# Antibody Fv variants against a LarC family nickel insertion protein

Target, a LarC family nickel insertion protein from Bacillales (possibly a single domain): MNQNEVISILECQMDDMTGEALGFAMEKLLEAGALDVYHTPIYMKKSRPGVLLTTLAPKKLESTLTNILLEETTTLGVRASASTRTILERKIVTVDTPYGPIRTKQAIKDGRIIRALPEYEDVKRVAREHNLPFQKVYRAVLDTKHE

Starting Fv, with the heavy (HC) and light (LC) chains each numbered sequentially: VH: QVQLVQSGAEVKKPGSSVKVSCKASGGFDEYTFIGWVRQAPGQGLEWVGSVRPGYGVANYARKFQGRVTITADKSSNIAYMELTSLRFEDTAVYYCARLDPYSEETKRFYGPSAFEVWGQGTTVTVSS VL: QSALTQPPSASGSPGQSVTISCTGTYNDIGDYSDVSWYQQHAGKVPKLMIFEDSERPSGVPDRFSGSKSGNTASLTVSGLQAEDEADYYCSSHLVSQAVWVFGGGTKLTVL

Folding the sequences together gives this model.
Amino acid sequence: MNQNEVISILECQMDDMTGEALGFAMEKLLEAGALDVYHTPIYMKKSRPGVLLTTLAPKKLESTLTNILLEETTTLGVRASASTRTILERKIVTVDTPYGPIRTKQAIKDGRIIRALPEYEDVKRVAREHNLPFQKVYRAVLDTKHE
Amino acid sequence: QVQLVQSGAEVKKPGSSVKVSCKASGGFDEYTFIGWVRQAPGQGLEWVGSVRPGYGVANYARKFQGRVTITADKSSNIAYMELTSLRFEDTAVYYCARLDPYSEETKRFYGPSAFEVWGQGTTVTVSS
Amino acid sequence: QSALTQPPSASGSPGQSVTISCTGTYNDIGDYSDVSWYQQHAGKVPKLMIFEDSERPSGVPDRFSGSKSGNTASLTVSGLQAEDEADYYCSSHLVSQAVWVFGGGTKLTVL
């Protein structure tokens, strides 16, 4: 179990980027190996609307992703901080339902399955293939015993 | 244990298109990249492009820009490479290859730098 | 043409060491790129031998080592064995551009 892995959190905020330019920056960060990238609406000085761009990064990539942020956004600086993560073990199994196989994500803690969730895309595909309501297929997965 | 299984050999005429598939037995997580590398007969390895299936972002070698499209279907665990306007010079073995930046052995994230798992290759022959 | 320059061939006797070079421009090998090395036996798929300049994947013998200095990366194979005879390719990952480039390959012959 990887409970104490340290990652970098890279932050910058802007009030002068178009959505298209912001989207391009986010794609570049993901292509370069960012763990995740998202933005948050914020209000900046003088109550100007802007965005906070947050990049979750492997520590090894902190410098490289910081450089991408400096080059692809209008920010003049990037804040870096460290964070730990606690991560559940995950296991994907295929559940054979009366309507076909559906991948199901199991969350595991201390060797026990604590949650099982059908993959949305599989449920959607099966429901459409059989002309069934989504919830009927979803419930069929939940009603099947997991091992 | 991740395995990559590619579609079978193709014989194509110049000007046509080919679409090669690559199925990943373990599926795609949010960190996975799938790259495409080709090798012409008697020649070296040449990167074609890659996709990050979790986000649908793809990147291509300049040489192939405008002729290649690389996609992935998370529901089927299949990545695709489509190459259009085929030329005789496109005759090659096309490999898909997988990189995962996270190592279970070291419990560390690495950069997405190298292709660890390779498909068996798909021979594409362009002839008249 | 390959972006990375490798010698077309290299050779050594069993038990000796051989170093294969991989040279790029500043834009192709440097501080913001990661070099990897692949071994390919005839008719086989490539196998990753070195990644991130000098790291070895599990199962690769420690007689394979990699290094990078300036615009040149090196793969050293010590204690040469007959099964080391293969083609070797370097690759550089240009991280900020999200592209990979390969060298032209080196045919290693064990004499």

Every structure and binding effect below, however plausible, was computed rather than measured.

## 1. HC E30Q + Y102N

For the HC E30Q + Y102N variant, the predicted strength of binding shrank sharply. In the starting design, which served as the reference, HC E30 in CDR-H1 formed a salt bridge with target R90, and HC Y102 in CDR-H3 grazed target E5. The variant could not be placed reliably on the target. Neutralizing the partner of target R90 was a plausible cause, though neither substitution was tested alone. Neither was kept.

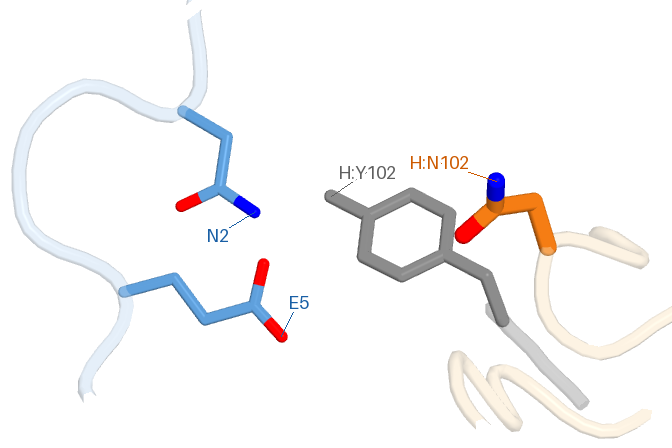
HC Y102N overlaid on the reference pose near target N2 and E5, with the old side chain gray, the new one orange and target residues blue. Throughout, dashed lines are the polar contacts of just the one model drawn; the text follows the consensus of the predictions, so the two can differ.

## 2. HC Y55D + Y102V + P112S

The short version for HC Y55D + Y102V + P112S: much worse predicted binding. HC Y55 in CDR-H2 had rested against target L30 and hydrogen-bonded to target D36. In CDR-H3, HC P112 had leaned on target G33, and HC Y102 had brushed target E5. No dependable binding mode emerged, possibly because aspartate removed an aromatic surface and brought negative charge near target D36. The reference stood.

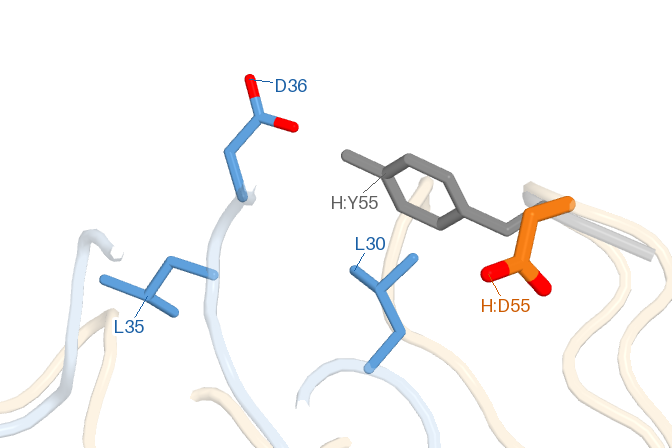
HC Y55D overlaid on the reference pose, with target L30, L35 and D36.

## 3. HC E30I + LC V95L

HC E30I + LC V95L left the Fv a far weaker binder in the prediction. Isoleucine could not reproduce the salt bridge from HC E30 to target R90, while leucine lengthened a CDR-L3 side chain already touching target T64. Either lost charge or crowding could have mattered, but the variant's position was too uncertain to tell. Both substitutions were dropped.

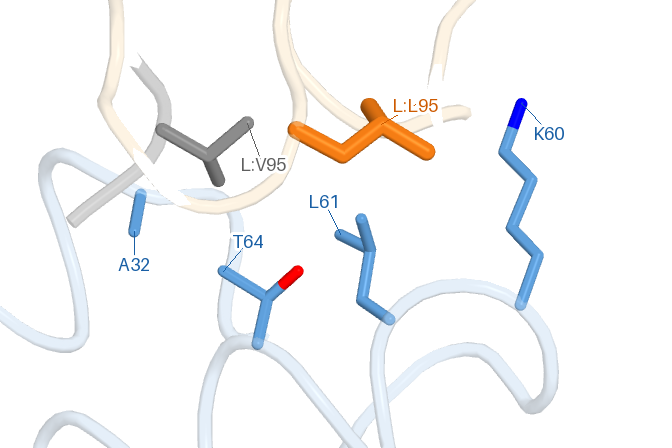
LC V95L among target A32, K60, L61 and T64.

## 4. HC T32I + A58T + T106V

The read on HC T32I + A58T + T106V: a predicted gain in affinity. HC positions 32 in CDR-H1 and 106 in CDR-H3 had no persistent target contact before or after, and HC position 58 in CDR-H2 only skimmed target E31 in both designs. The contacts did not explain the gain, although an effect on loop shape was conceivable. This variant became the reference.

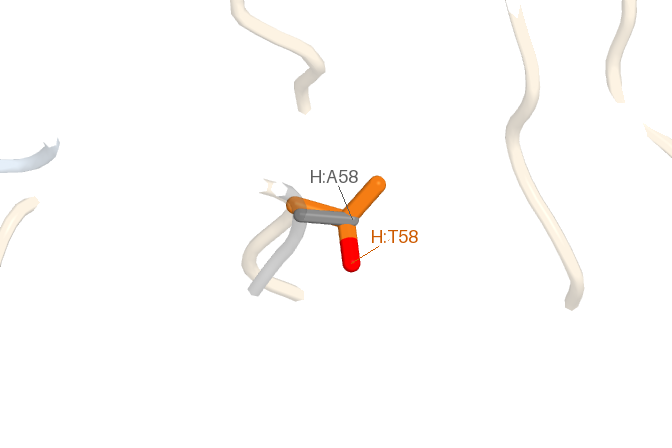
HC A58T, with no target residue near enough to be drawn.

## 5. HC Y31W + V57L + G111M

The binder with HC Y31W + V57L + G111M was a much weaker predicted hit than the reference. HC Y31 in CDR-H1 had lain against target L35, HC V57 in CDR-H2 against target E31, and HC G111 in CDR-H3 just within reach of target L61. Every replacement added bulk, which suggested crowding, but there was no trustworthy complex to confirm it. The variant was set aside.

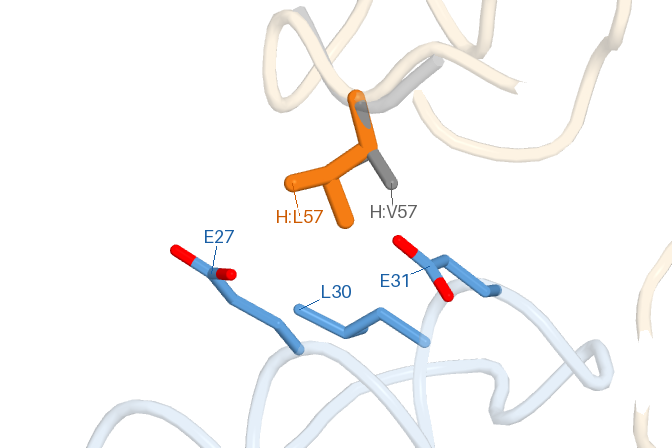
HC V57L beside target E27, L30 and E31.

## 6. HC R52H + F109H

For the HC R52H + F109H variant, computed binding strength fell steeply. HC R52 in CDR-H2 had hydrogen-bonded to the backbone of target L30 and A34, and HC F109 in CDR-H3 had nestled among target E5, L35 and P58. The variant found no convincing placement. Histidine lacks arginine's reach and is more polar than phenylalanine, so either site might have suffered. The reference was unchanged.

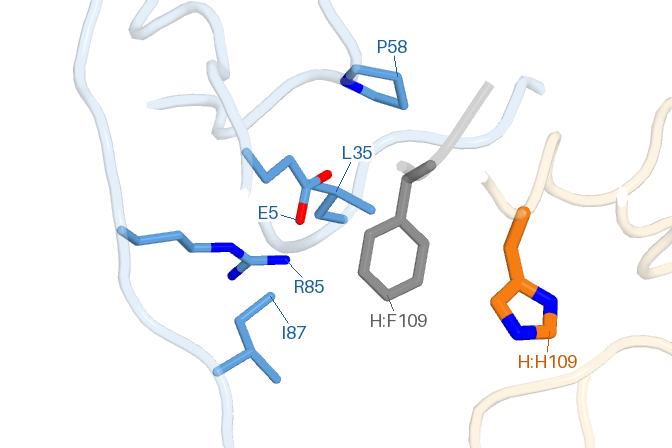
HC F109H overlaid on the reference pose, with target E5, L35, P58, R85 and I87.

## 7. HC F109L + LC Y32V + LC D34E

In short, HC F109L + LC Y32V + LC D34E was expected to bind far worse. Leucine removed the HC ring lying against target E5, L35 and P58. In CDR-L1, LC Y32 had lightly touched target S63, T64 and N67, and LC D34 had formed a salt bridge with target K60. The new contacts could not be established. Because HC F109L stayed hydrophobic and LC D34E stayed acidic, shape and length may have mattered. Nothing was carried forward.

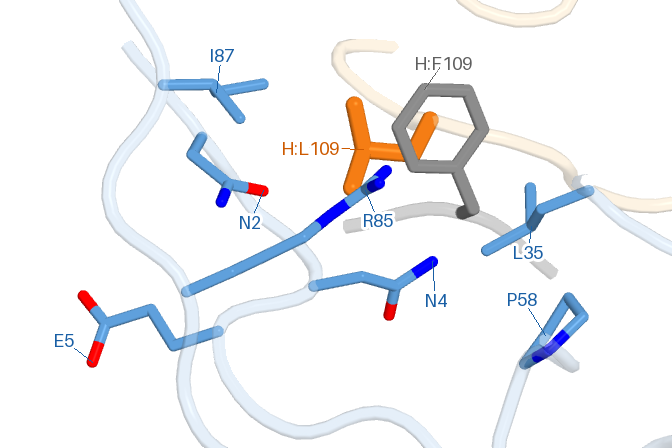
HC F109L with nearby target residues including E5, L35, P58 and R85.

## 8. HC E105R + HC Y110S + LC S33I + LC H93F

HC E105R + HC Y110S + LC S33I + LC H93F left the Fv a weaker binder as modelled. HC position 105 in CDR-H3 and LC position 33 in CDR-L1 made no lasting contact in either design. HC Y110 had grazed target K60 and L61, whereas serine reached only K60. In CDR-L3, LC F93 gained a contact with target A32.

Elsewhere, HC Y55 gained a hydrogen bond to the target L35 backbone, and HC Y102 and K107 met target I87 and Q3, respectively. These gains may have been outweighed by losing the salt bridge from HC E30 to target R90, along with the contacts of HC F33 with target E31 and HC S75 with target E121. The reference held.

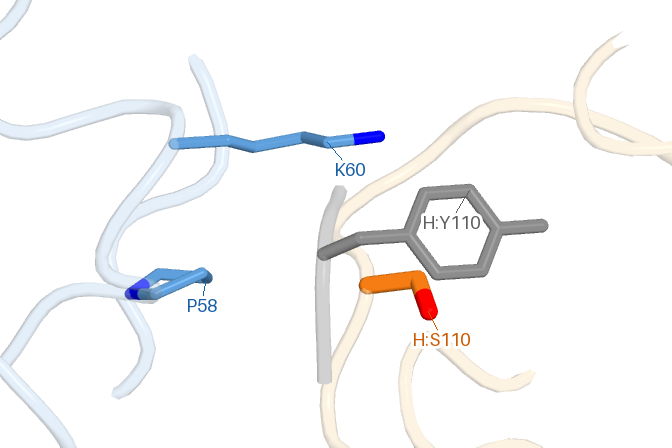
HC Y110S near target P58 and K60.

## 9. HC P101L + Y110V

The read on HC P101L + Y110V: higher computed affinity. Both positions lay in CDR-H3. HC P101 had made no consistent contact, but leucine reached target G33 and L35. HC Y110 had only skirted target K60 and L61, while HC V110 hydrogen-bonded to K60 through its backbone.

HC F109 also gained contacts with target I7 and R85, and HC Y31 a hydrogen bond to R85, although LC S96 left target I68. The loop seemed to have settled more fully over the nonpolar surface around target L35. This variant became the reference.

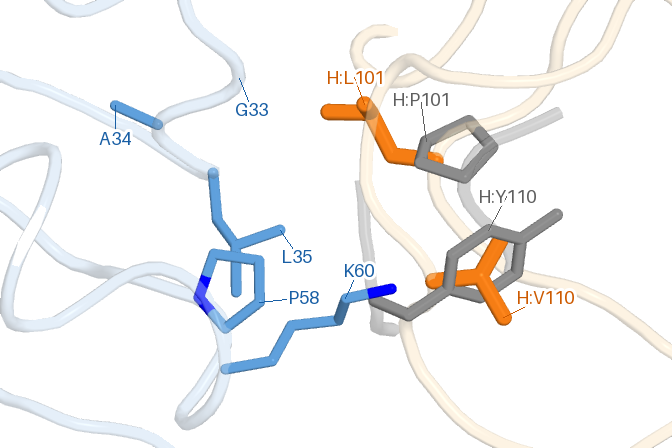
HC P101L + Y110V with target G33, A34, L35, P58 and K60.

## 10. HC L101F + F109G

The binder with HC L101F + F109G was modelled as a far weaker hit than the reference. HC F101 still touched target G33 but lost L35. Glycine gave up the contacts of HC F109 with target E5, I7, L35, P58 and R85, including its backbone hydrogen bond to E5.

The salt bridge from HC D29 to target R90 also vanished, as did hydrogen bonds from HC Y31 to target R85 and HC R52 to the target L35 backbone. New links from HC Y102 to target E5 and HC E104 to target R90 apparently could not make up for uncovering the hydrophobic patch. The variant was discarded.

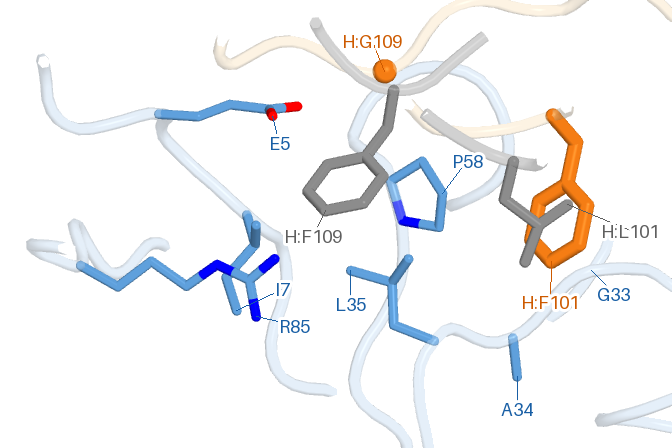
HC L101F + F109G with target E5, I7, G33, A34, L35, P58 and R85.

## 11. HC D29L + Y55D

For the HC D29L + Y55D variant, predicted binding strength dropped greatly. HC D29 in CDR-H1 had paired with target R90, and HC Y55 had touched target L30 while hydrogen-bonding to target D36 and the L35 backbone. No reliable arrangement resulted. As in variant 2, repulsion from target D36 was possible, here confounded by the removal of a salt bridge. The reference was retained.

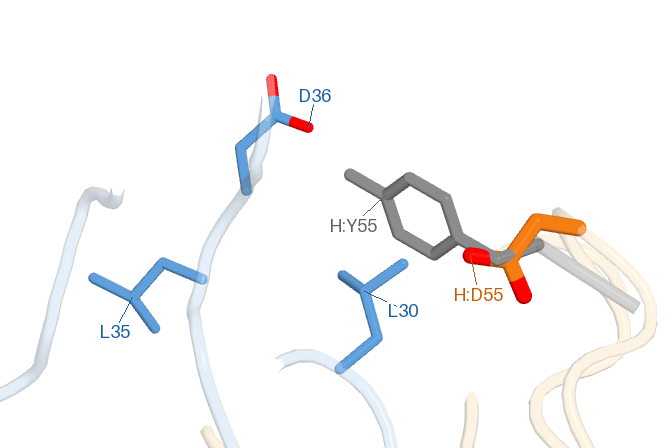
HC Y55D superimposed on the reference pose beside target L30, L35 and D36.

## 12. LC G30E + S33I + E55K + H93F

The short version for LC G30E + S33I + E55K + H93F: better predicted binding. None of the replaced residues had steadily engaged the target. Now LC I33 lay against target L61 and LC F93 against target A32. LC E30 in CDR-L1 brushed target S63, T64 and N67, while LC K55 in CDR-L2 remained unengaged.

Added hydrophobic contact plausibly outweighed a new like-charge approach between HC E104 and target E89. LC S33I + H93F had also appeared in the unsuccessful variant 8, so the pair did not guarantee a gain. This variant became the reference.

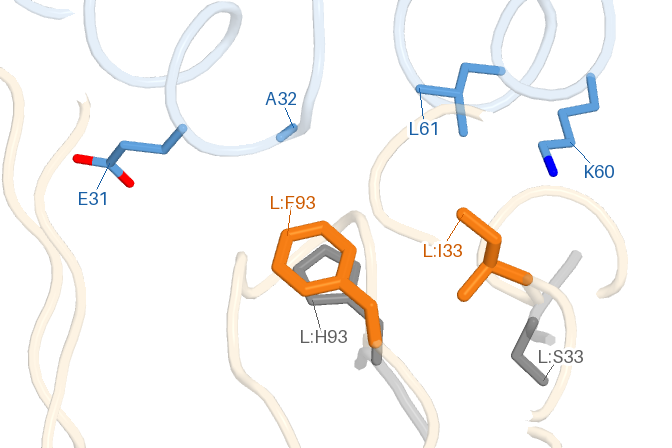
LC S33I + H93F with target E31, A32, K60 and L61.

## 13. HC Y55E + LC S96G

HC Y55E + LC S96G left the Fv a weaker predicted binder. HC E55 preserved the contact with target L30 but lost the hydrogen bond to target D36. LC position 96 in CDR-L3 stayed in faint contact with target K28 and T64. HC F33 gained contact with target E31, and HC E104 no longer sat close to target E89, so the missing hydrogen bond and the acid near target D36 seemed the likelier explanation. Neither substitution was adopted.

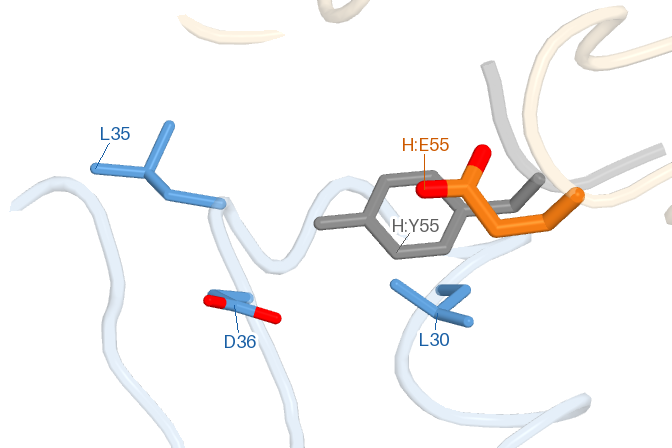
HC Y55E near target L30, L35 and D36.

## 14. HC V57A + LC E30D + LC D34Y

The read on HC V57A + LC E30D + LC D34Y: an expected loss in affinity. HC V57 had covered target E27, L30 and E31, whereas alanine scarcely reached E31. LC D30 kept only the glancing contact with target T64. LC Y34 exchanged the salt bridge to target K60 for packing against K60 and L61.

HC V110 also lost its backbone hydrogen bond to target K60, and HC F109 parted from target P58. Both thinner packing and the lost polar bonds could have contributed. The reference remained.

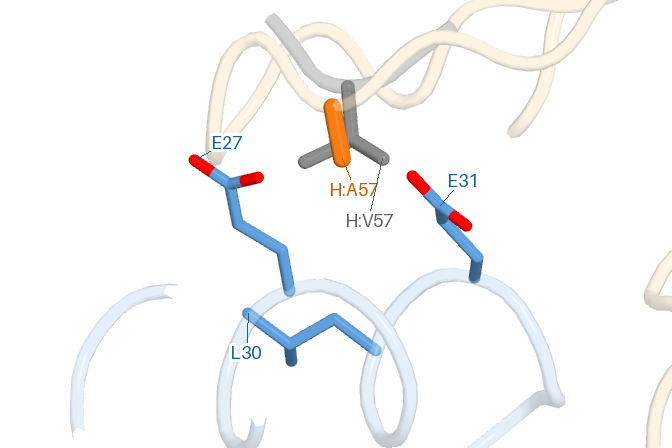
HC V57A beside target E27, L30 and E31.

## The resulting design

Variant 12 was the best overall, carrying HC T32I + A58T + P101L + T106V + Y110V and LC G30E + S33I + E55K + H93F. It was predicted to bind far better than the starting Fv, with moderate confidence in its interface.

Final sequence: VH: QVQLVQSGAEVKKPGSSVKVSCKASGGFDEYIFIGWVRQAPGQGLEWVGSVRPGYGVTNYARKFQGRVTITADKSSNIAYMELTSLRFEDTAVYYCARLDLYSEEVKRFVGPSAFEVWGQGTTVTVSS VL: QSALTQPPSASGSPGQSVTISCTGTYNDIEDYIDVSWYQQHAGKVPKLMIFEDSKRPSGVPDRFSGSKSGNTASLTVSGLQAEDEADYYCSSFLVSQAVWVFGGGTKLTVL

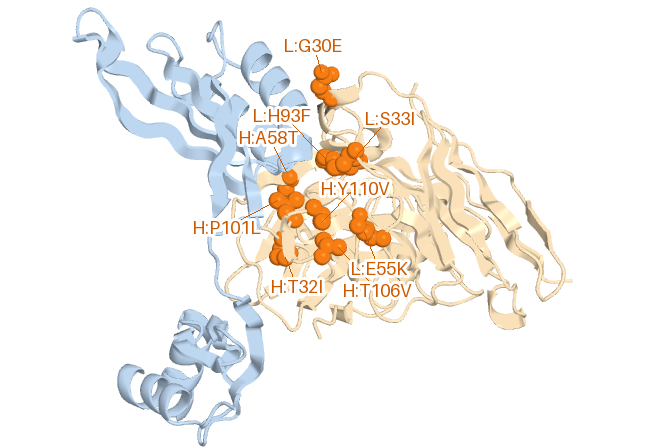
The whole final complex, with the target pale blue, the binder pale orange and side chains that differ from the start as orange spheres.

## What the predictions favored

Substitutions always came in groups, so preferences at single positions were inferences. The predictions favored hydrophobic cover around target L35, supplied by aromatic HC Y31 and F109 and aliphatic HC L101. Nearby, they favored the long donor HC R52 at the target backbone, medium-sized HC V57 against the helix bearing target E31, and HC Y55, whose ring and hydroxyl suited target L30 and D36.

Around target K60, they favored acidic LC D34 and E52 and the backbone hydrogen bond from HC V110. Nonpolar LC I33, F93 and V95 together covered target A32 and L61.

The predictions argued against an acid at HC 55, replacing HC F109, resizing HC V57 or altering LC D34. Variants that removed HC D29 or E30 while it paired with target R90 also fared badly, although neither salt bridge featured in the final interface. Overall, they favored adding nonpolar contact from underused loop positions while leaving the established anchors in place.